Binding the WSC domain of a coral polycystin-1-related protein with an antibody Fv

The target is the WSC domain of a polycystin-1-related protein from Acropora millepora. Its site mixes two kinds of chemistry: a strand, a helix and nearby loops present aliphatic and aromatic side chains among hydroxyls, amides and exposed backbone. A binder must cover the nonpolar surface without stranding polar groups that were content in water. Every structure and effect described here is a prediction, and none rests on a measurement.

Target sequence: VPWLVGCYRYDFDSSIEVSYHLDHAEPFSCVRLCASNESFRYAAVKNGRSCLCLARVEEKNRLNSSFCDVSCSEEMVNFTCGGKNVASVYSTA

Starting antibody: VH: EVQLVQSGAEVKKPGSSVKVSCKASGGTFSKMELSWVRQAPGQGLEWMGGIILILDLTNYAQKFQGRVTITADESTSTAYMELSSLRSEDTAVYYCARVDFPKGHALDSWGQGTLVTVSS VL: NFMLTQPHSVSESPGKTVTISCTRSSGSIGSNSVYWYQQRPGSAPTTVIYRNTNRASGVPDRFSGSIDSSSNSASLTISGLKTEDEADYYCQSSDDETNYHVFGGGTKLTVL

Predicted starting complex, target first:
């Protein structure tokens, strides 16, 4: 079960993240994908279906959870999937 | 150090299909992301599609949608690319390549290539 | 989606500097990382630059990558050019909305 860490403002410029498009089960799939390499401690979901693998997060970028109000796919109603320029960050641990 | 070994060269007639294999060693196959890239004689590299094995997720370039099928057999650590309805312009060297995940989307480990010749 | 355009060929003398461009047709070049590959005749490509500016292991520091937002392009620069650098060079980027990999058309580098 994905463990939500928080909502973060995030900019993809010159980052070490790896980004993918996932059609379904974005938090589960994103966490599984990013956890396949121990270098990535976090899995961020943005715009409902973009998955980013992150080595670290910057706490200065943490936002109120209300900013991450984009729903995941219809089967994932109890999870958040970020938003434009904001991401729902899950732990890969 | 992942190594990718592909099946041998093939000569095919127009309208037939070809299935190229790509056997991986030196890593955990189920965690790999593999791509198939072709190169016609004297031409550039052309991405055909790929598979993210941990998710069992395949993606195909629009140009090949409907003609290409990418599969994998975890028990043999082997990926396959099948291209159907072959035409003479499908004559090319077909490569499998592994995405080096920590380096983003880099195709860092390449198979030796498989020449497929389509002629009447 | 987008295309990546490279010059068909470039040439330069040993010791000089050459720059190979890679121009993105739509969307920003900065939206996705750019990768560069070297391919010698009869061989599979090998990675030269990953994630815009990082040299792959074993690649000499005279190879460098850069991004130019104003021209919407990436560049591979090879200084101190050597005859061994003669090869085909490809840029590549990925579209994170489709997971597609897009290659440039390739550039033949001749060292004279």

Binder residues carry H: for the heavy chain or L: for the light chain, and residues without a prefix belong to the target. Numbering is sequential along each chain and follows no antibody scheme. Each variant is compared with the working design, the best so far, which at first is the starting antibody.

1. H:F101R replaces a CDR-H3 phenylalanine that lies against V18, Y20, L33, C34, N37, F40 and C53. When it is introduced, the complex is predicted to be far tighter, and this variant becomes the working design. The arginine still rests on Y20, L33 and F40 and adds hydrogen bonds to Y20 and S36. Next door, H:P102 settles against N37 and F40, while L:E97 loses a backbone hydrogen bond to H21. The gain may come from a flexible chain that fits better than a rigid ring, from the new hydrogen bonds, or from both.

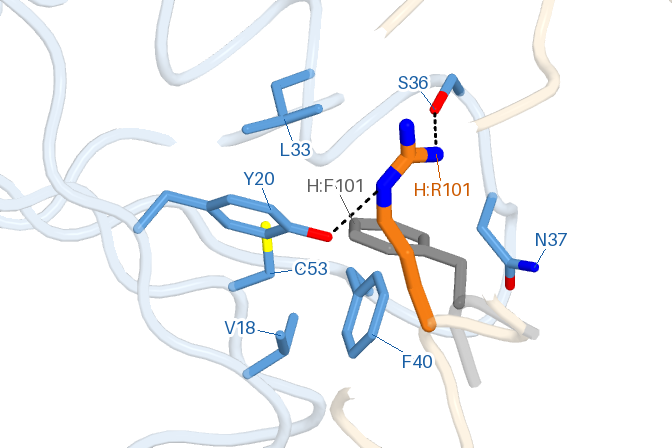
H:F101R, with the old side chain in gray, the new one in orange, and target residues including Y20, L33, S36 and F40 in blue. Each close-up shows one of several predicted models, with close polar atoms joined by dashes; a bond that most other predictions lack is treated as absent in the text.

2. H:I54E puts an acid in CDR-H2, where isoleucine contacts L33 and hydrogen-bonds to R32 through its backbone. The mutation leaves the antibody a far weaker predicted binder and is dropped. The model cannot place the variant reliably, so its contacts are unknown. Glutamate near an arginine may look attractive, but losing nonpolar cover for L33 and stripping water from a charge could outweigh that attraction.

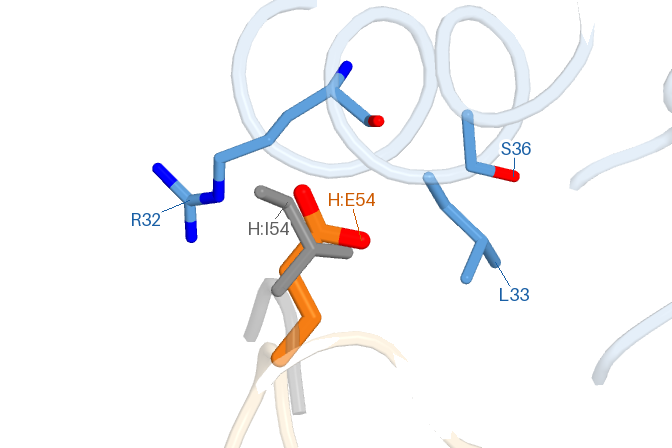
H:I54E beside target residues R32, L33 and S36.

3. H:H105D changes a CDR-H3 histidine that sits against V18 and Y20 and hydrogen-bonds to the S19 backbone. This variant loses a great deal of predicted affinity, so histidine stays. No dependable bound structure emerges. A short, charged aspartate is plausibly a poor substitute for a ring that covers nonpolar side chains while pairing with the strand.

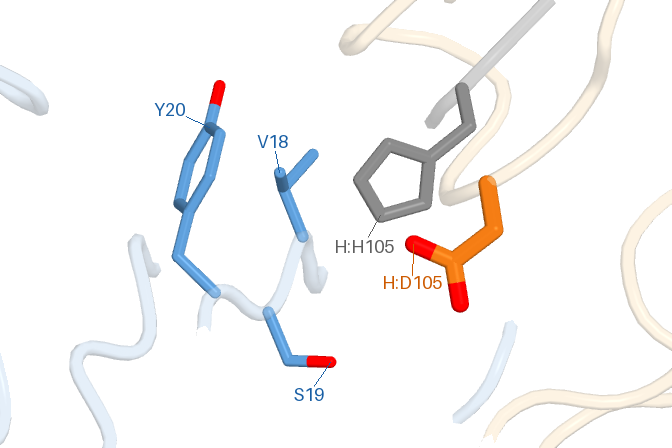
H:H105D beside target residues V18, S19 and Y20.

4. H:H105N offers a neutral amide in place of the same histidine along V18, S19 and Y20. As a result, much of the computed affinity is lost, and the mutation is set aside. The binding geometry is again uncertain. Since asparagine is uncharged, charge alone is unlikely to explain both losses, and the ring's size or shape seems to matter in this working design.

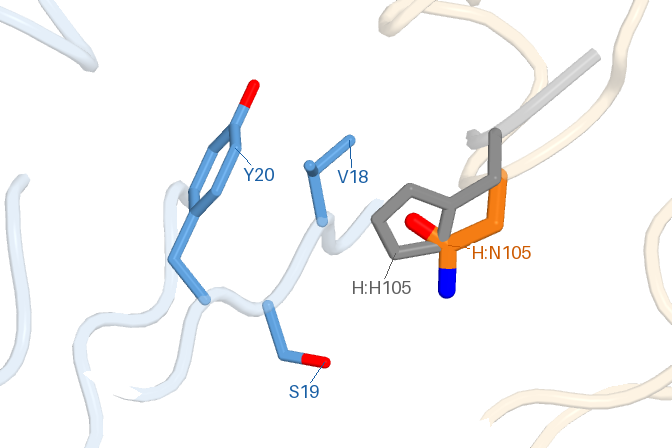
H:H105N with target residues V18, S19 and Y20.

5. H:P102S exchanges the CDR-H3 proline that rests on N37, S39 and F40. For predicted binding it is about neutral, and proline is retained. Serine only grazes those residues and E17, H:R101 loses its hydrogen bond to Y20, and L:N99 stops packing against H21. Neither the rigidity of proline nor these contacts appear essential here.

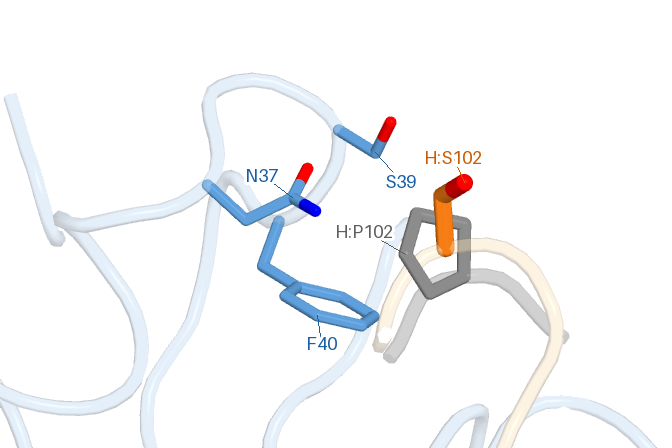
H:P102S near target residues N37, S39 and F40.

6. L:S94F enlarges a CDR-L3 serine that has no consistent contact with the target. With this mutation the modelled complex is tighter, and it joins H:F101R in the working design. The phenylalanine reaches Y20. Nearby, L:D96 gains packing and a hydrogen bond with S19, plus a backbone-to-backbone bond with H21, although H:P102 leaves F40. The ring probably fills unused space beside Y20 and may steady its loop against the strand.

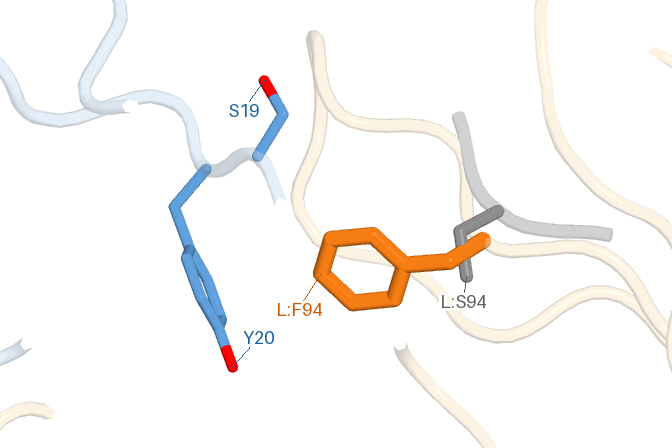
L:S94F beside target residues S19 and Y20.

7. H:R101M/H:P102S alters neighbors in CDR-H3. In the working design, arginine contacts V18, Y20 and F40 and hydrogen-bonds to Y20 and S36, while proline meets N37 and S39. The pair leaves the antibody an about equally good predicted binder and is not adopted. Methionine lies against L33, N37, F40 and C53, and serine brushes N37, S39 and F40. Because H:P102S alone changes little in variant 5, methionine's nonpolar packing may roughly make up for arginine's hydrogen bonds.

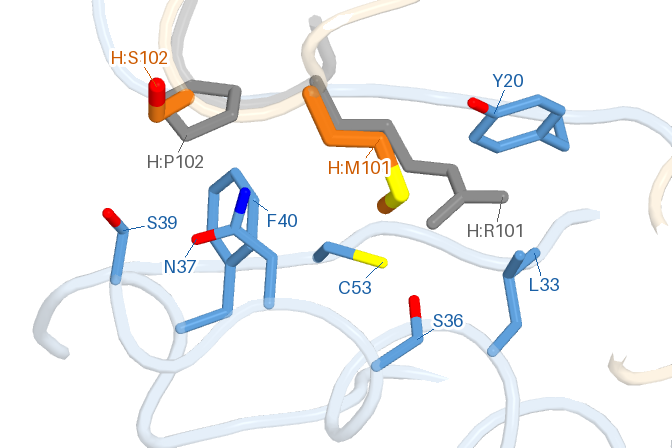
H:R101M/H:P102S among target residues including Y20, L33, N37, F40 and C53.

8. H:E33I/H:R101M combines the same arginine replacement with a change in CDR-H1, where glutamate touches Y20 and hydrogen-bonds to it. The variant gains slightly in predicted affinity, and both mutations enter the working design alongside L:S94F. Isoleucine keeps contact with Y20 without the hydrogen bond, methionine fits against V18, L33, F40 and C53, and H:P102 loses S39. Removing two charges may make the interface cheaper to bury. Neither mutation is tested alone, so the credit belongs to the pair.

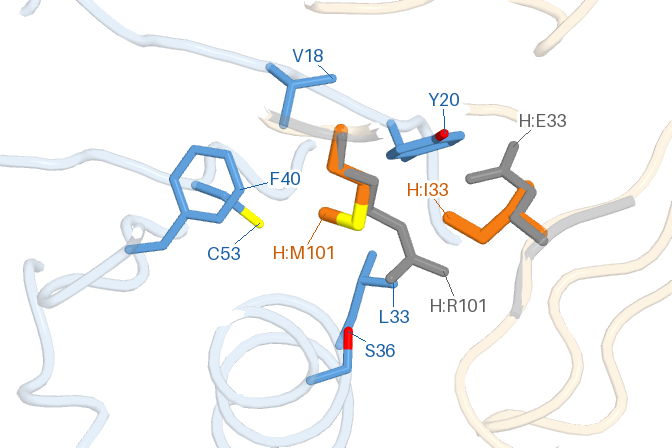
H:E33I/H:R101M among target residues including V18, Y20, L33, F40 and C53.

9. L:E97Y places an aromatic ring in CDR-L3, where glutamate makes only glancing contact with H21. As a result, predicted affinity is neither clearly gained nor lost, and glutamate stays. Tyrosine hardly engages H21 either, and packing against S19 passes from L:D96 to H:H105. This position probably lies too far toward the rim for a larger side chain to bury useful surface.

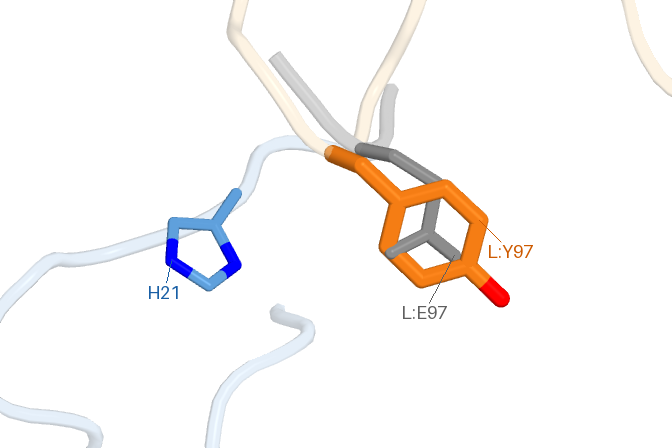
L:E97Y near target residue H21.

10. H:P102S/H:H105N replaces the proline, now resting on N37, and the histidine along V18, S19 and Y20. For computed binding the pair is of little consequence, and the working design stands. Asparagine hydrogen-bonds to Y20, while serine skims I16, N37, S39 and F40. H:L55 gains contact with R32, and H:M101 loses C53. Compare variant 4, where H:H105N alone causes a large predicted loss. The accompanying serine or the mutations adopted since may accommodate asparagine, but these variants cannot tell us which.

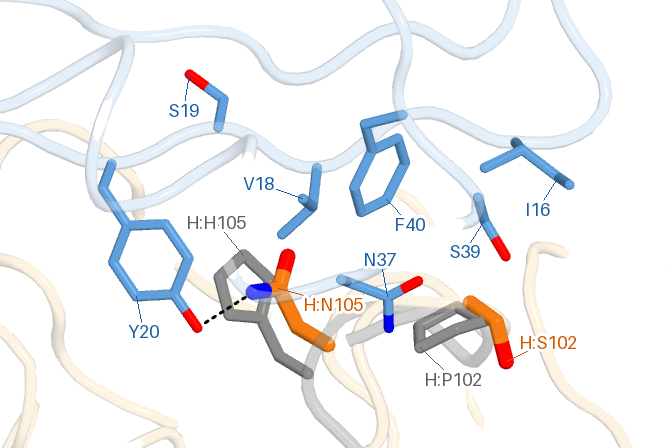
H:P102S/H:H105N with target residues including V18, S19, Y20, N37 and F40.

11. H:M101N/H:H105L makes one position more polar and the other less so. Methionine covers V18, L33, F40 and C53, and histidine lines the strand from V18 to Y20. When both mutations are introduced, the predicted complex is far weaker, and neither is kept. There is no trustworthy structure to inspect. Asparagine may be too short and polar to replace methionine, and a leucine side chain cannot hydrogen-bond, so either or both could be responsible.

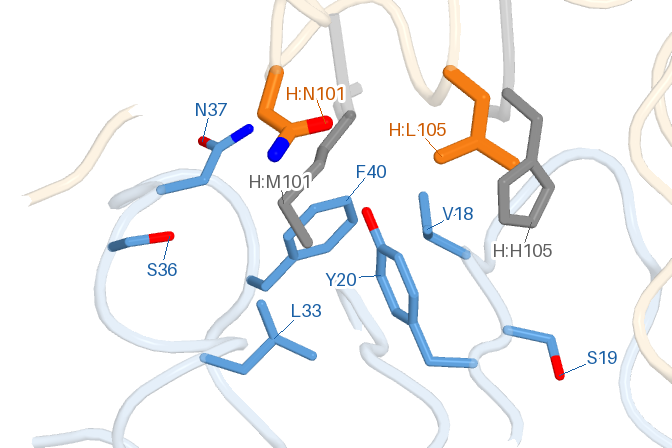
H:M101N/H:H105L with target residues including V18, S19, Y20, L33 and F40.

12. H:L55M swaps a branched CDR-H2 side chain, seated against L22, S29 and L33, for an unbranched one. It leaves the antibody a weaker predicted binder, so leucine remains. Methionine reaches L22 and L33 but misses S29. The backbone bond from H:I54 to R32 also disappears, as do the contacts of H:M101 with L33 and H:H105 with V18. Both side chains are nonpolar, which suggests that leucine's shape helps seat the surrounding interface.

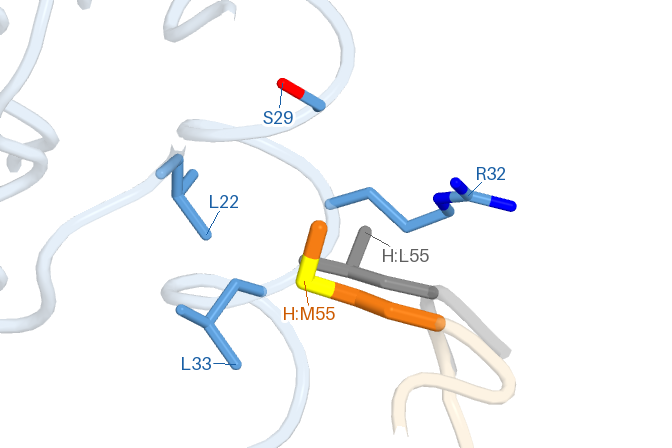
H:L55M beside target residues L22, S29, R32 and L33.

13. H:H105G removes the side chain that spans V18 and Y20 at the S19 backbone. The variant suffers a large loss of predicted affinity and is discarded. Glycine scarcely reaches E17 and V18, and H:K31, H:M101 and L:F94 lose contact with S36, C53 and Y20, respectively. New hydrogen bonds link the L:S31 backbone to Y10 and L:N52 to D13, and H:L55 meets R32. Such scattered changes suggest that a cavity or a looser loop lets the antibody shift into a poorer fit.

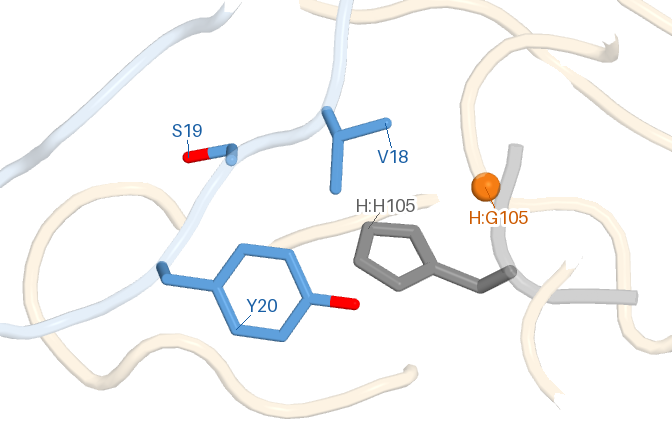
H:H105G beside target residues V18, S19 and Y20.

14. H:K31S/H:L55S shortens the CDR-H1 lysine that lies on S36 and the leucine that covers L22, S29 and L33. As a result, expected affinity falls sharply, and the pair is rejected. Both serines make only faint contact. The bond from H:I54 to R32 and the packing of L:D96 on S19 are lost, while new contacts of H:I33 with L33, H:L57 with L22 and L:R51 with E17 fail to compensate. Variant 12 makes the missing leucine a likely contributor, though its share is not isolated.

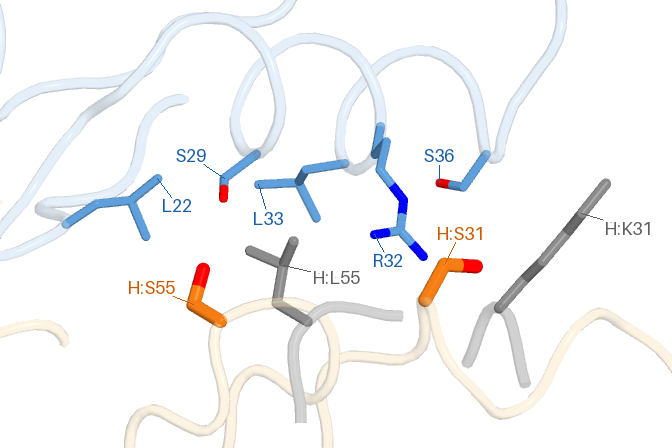
H:K31S/H:L55S with target residues L22, S29, R32, L33 and S36.

15. H:K31Q replaces only the lysine on S36, this time with a long neutral side chain. For predicted binding the mutation is essentially inconsequential, and lysine is kept. Glutamine preserves the S36 contact, although H:H105 loses its packing on V18. A positive charge at this position therefore seems unnecessary.

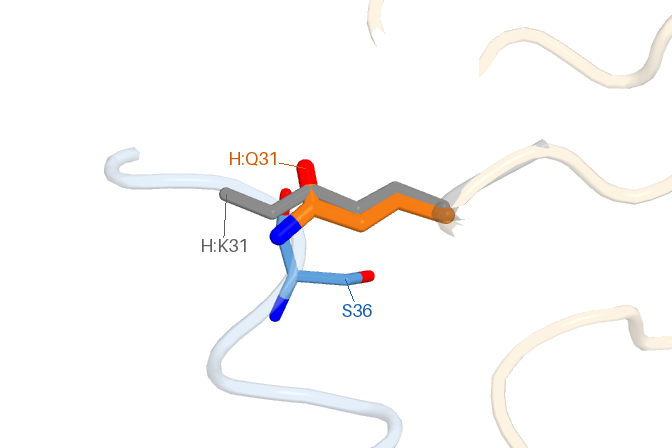
H:K31Q beside target residue S36.

16. H:L55N substitutes a polar side chain of similar outline for the leucine against L22, S29 and L33. When it is introduced, the modelled complex is weaker, and the working design is unchanged. Asparagine hydrogen-bonds to the S29 backbone but gives up leucine's packing. H:L57 picks up L22 and H:H105 packs against S19, yet the bond from H:I54 to R32 is lost once more. The new hydrogen bond apparently cannot repay the loss of a well-fitted nonpolar group.

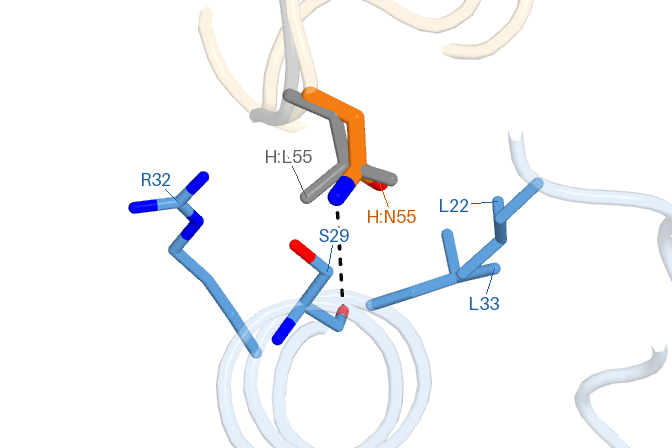
H:L55N beside target residues L22, S29, R32 and L33.

17. H:G104Y adds a large ring to a CDR-H3 glycine that only just reaches V18. The mutation leaves the antibody a far weaker predicted binder and is not carried forward. Tyrosine lies along S15, I16, E17 and V18 and hydrogen-bonds to the backbone of S15 and I16, while H:L55 gains R32. These added contacts do not explain the loss. Glycine may allow a loop conformation that tyrosine strains, a cost that contacts alone would not reveal.

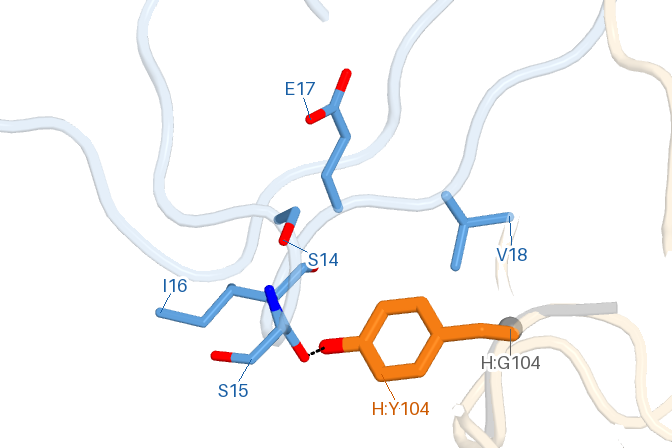
H:G104Y along target residues S14, S15, I16, E17 and V18.

The best design overall is variant 8, which differs from the start by H:E33I/H:F101M/L:S94F. It is predicted to bind far better than the starting antibody, and its interface is modelled with confidence.

Final design: VH: EVQLVQSGAEVKKPGSSVKVSCKASGGTFSKMILSWVRQAPGQGLEWMGGIILILDLTNYAQKFQGRVTITADESTSTAYMELSSLRSEDTAVYYCARVDMPKGHALDSWGQGTLVTVSS VL: NFMLTQPHSVSESPGKTVTISCTRSSGSIGSNSVYWYQQRPGSAPTTVIYRNTNRASGVPDRFSGSIDSSSNSASLTISGLKTEDEADYYCQSFDDETNYHVFGGGTKLTVL

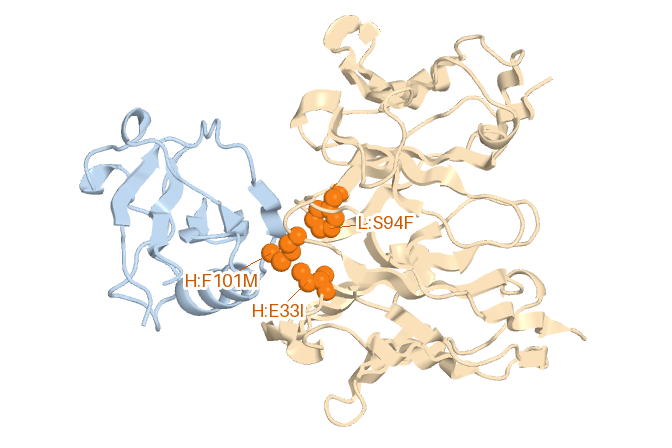
The whole final complex, with the target in pale blue, the binder in pale orange, and the side chains of H:E33I/H:F101M/L:S94F as orange spheres.

The predictions favor a binder that covers the nonpolar surface of the strand and helix while hydrogen-bonding along the strand. Y20 is surrounded by H:I33, H:I52, H:H105 and L:F94, with the aromatic ring at L:94 helpful in its own right. At H:101, facing V18, L33 and F40, they favor a long, flexible side chain: arginine does far better than phenylalanine, and methionine paired with H:I33 slightly better than arginine paired with H:E33. Against the helix they favor the branched nonpolar residues H:I54 and H:L55. Histidine is the most dependable choice at H:105, with asparagine tolerated in only one combination. The light chain supplies further modelled hydrogen bonds, from L:R51 to the S15 and E17 backbone, L:D96 to S19 and L:N99 to the H21 backbone, though no variant tests these positions.

The predictions allow some latitude at H:31, H:102 and L:97, where glutamine, serine and tyrosine, respectively, change little. They argue against an acid at H:54 or H:105, glycine at H:105, methionine or a small polar residue at H:55, and tyrosine in place of H:G104. Above all, they favor side chains whose shape fits the site over those that merely add contacts.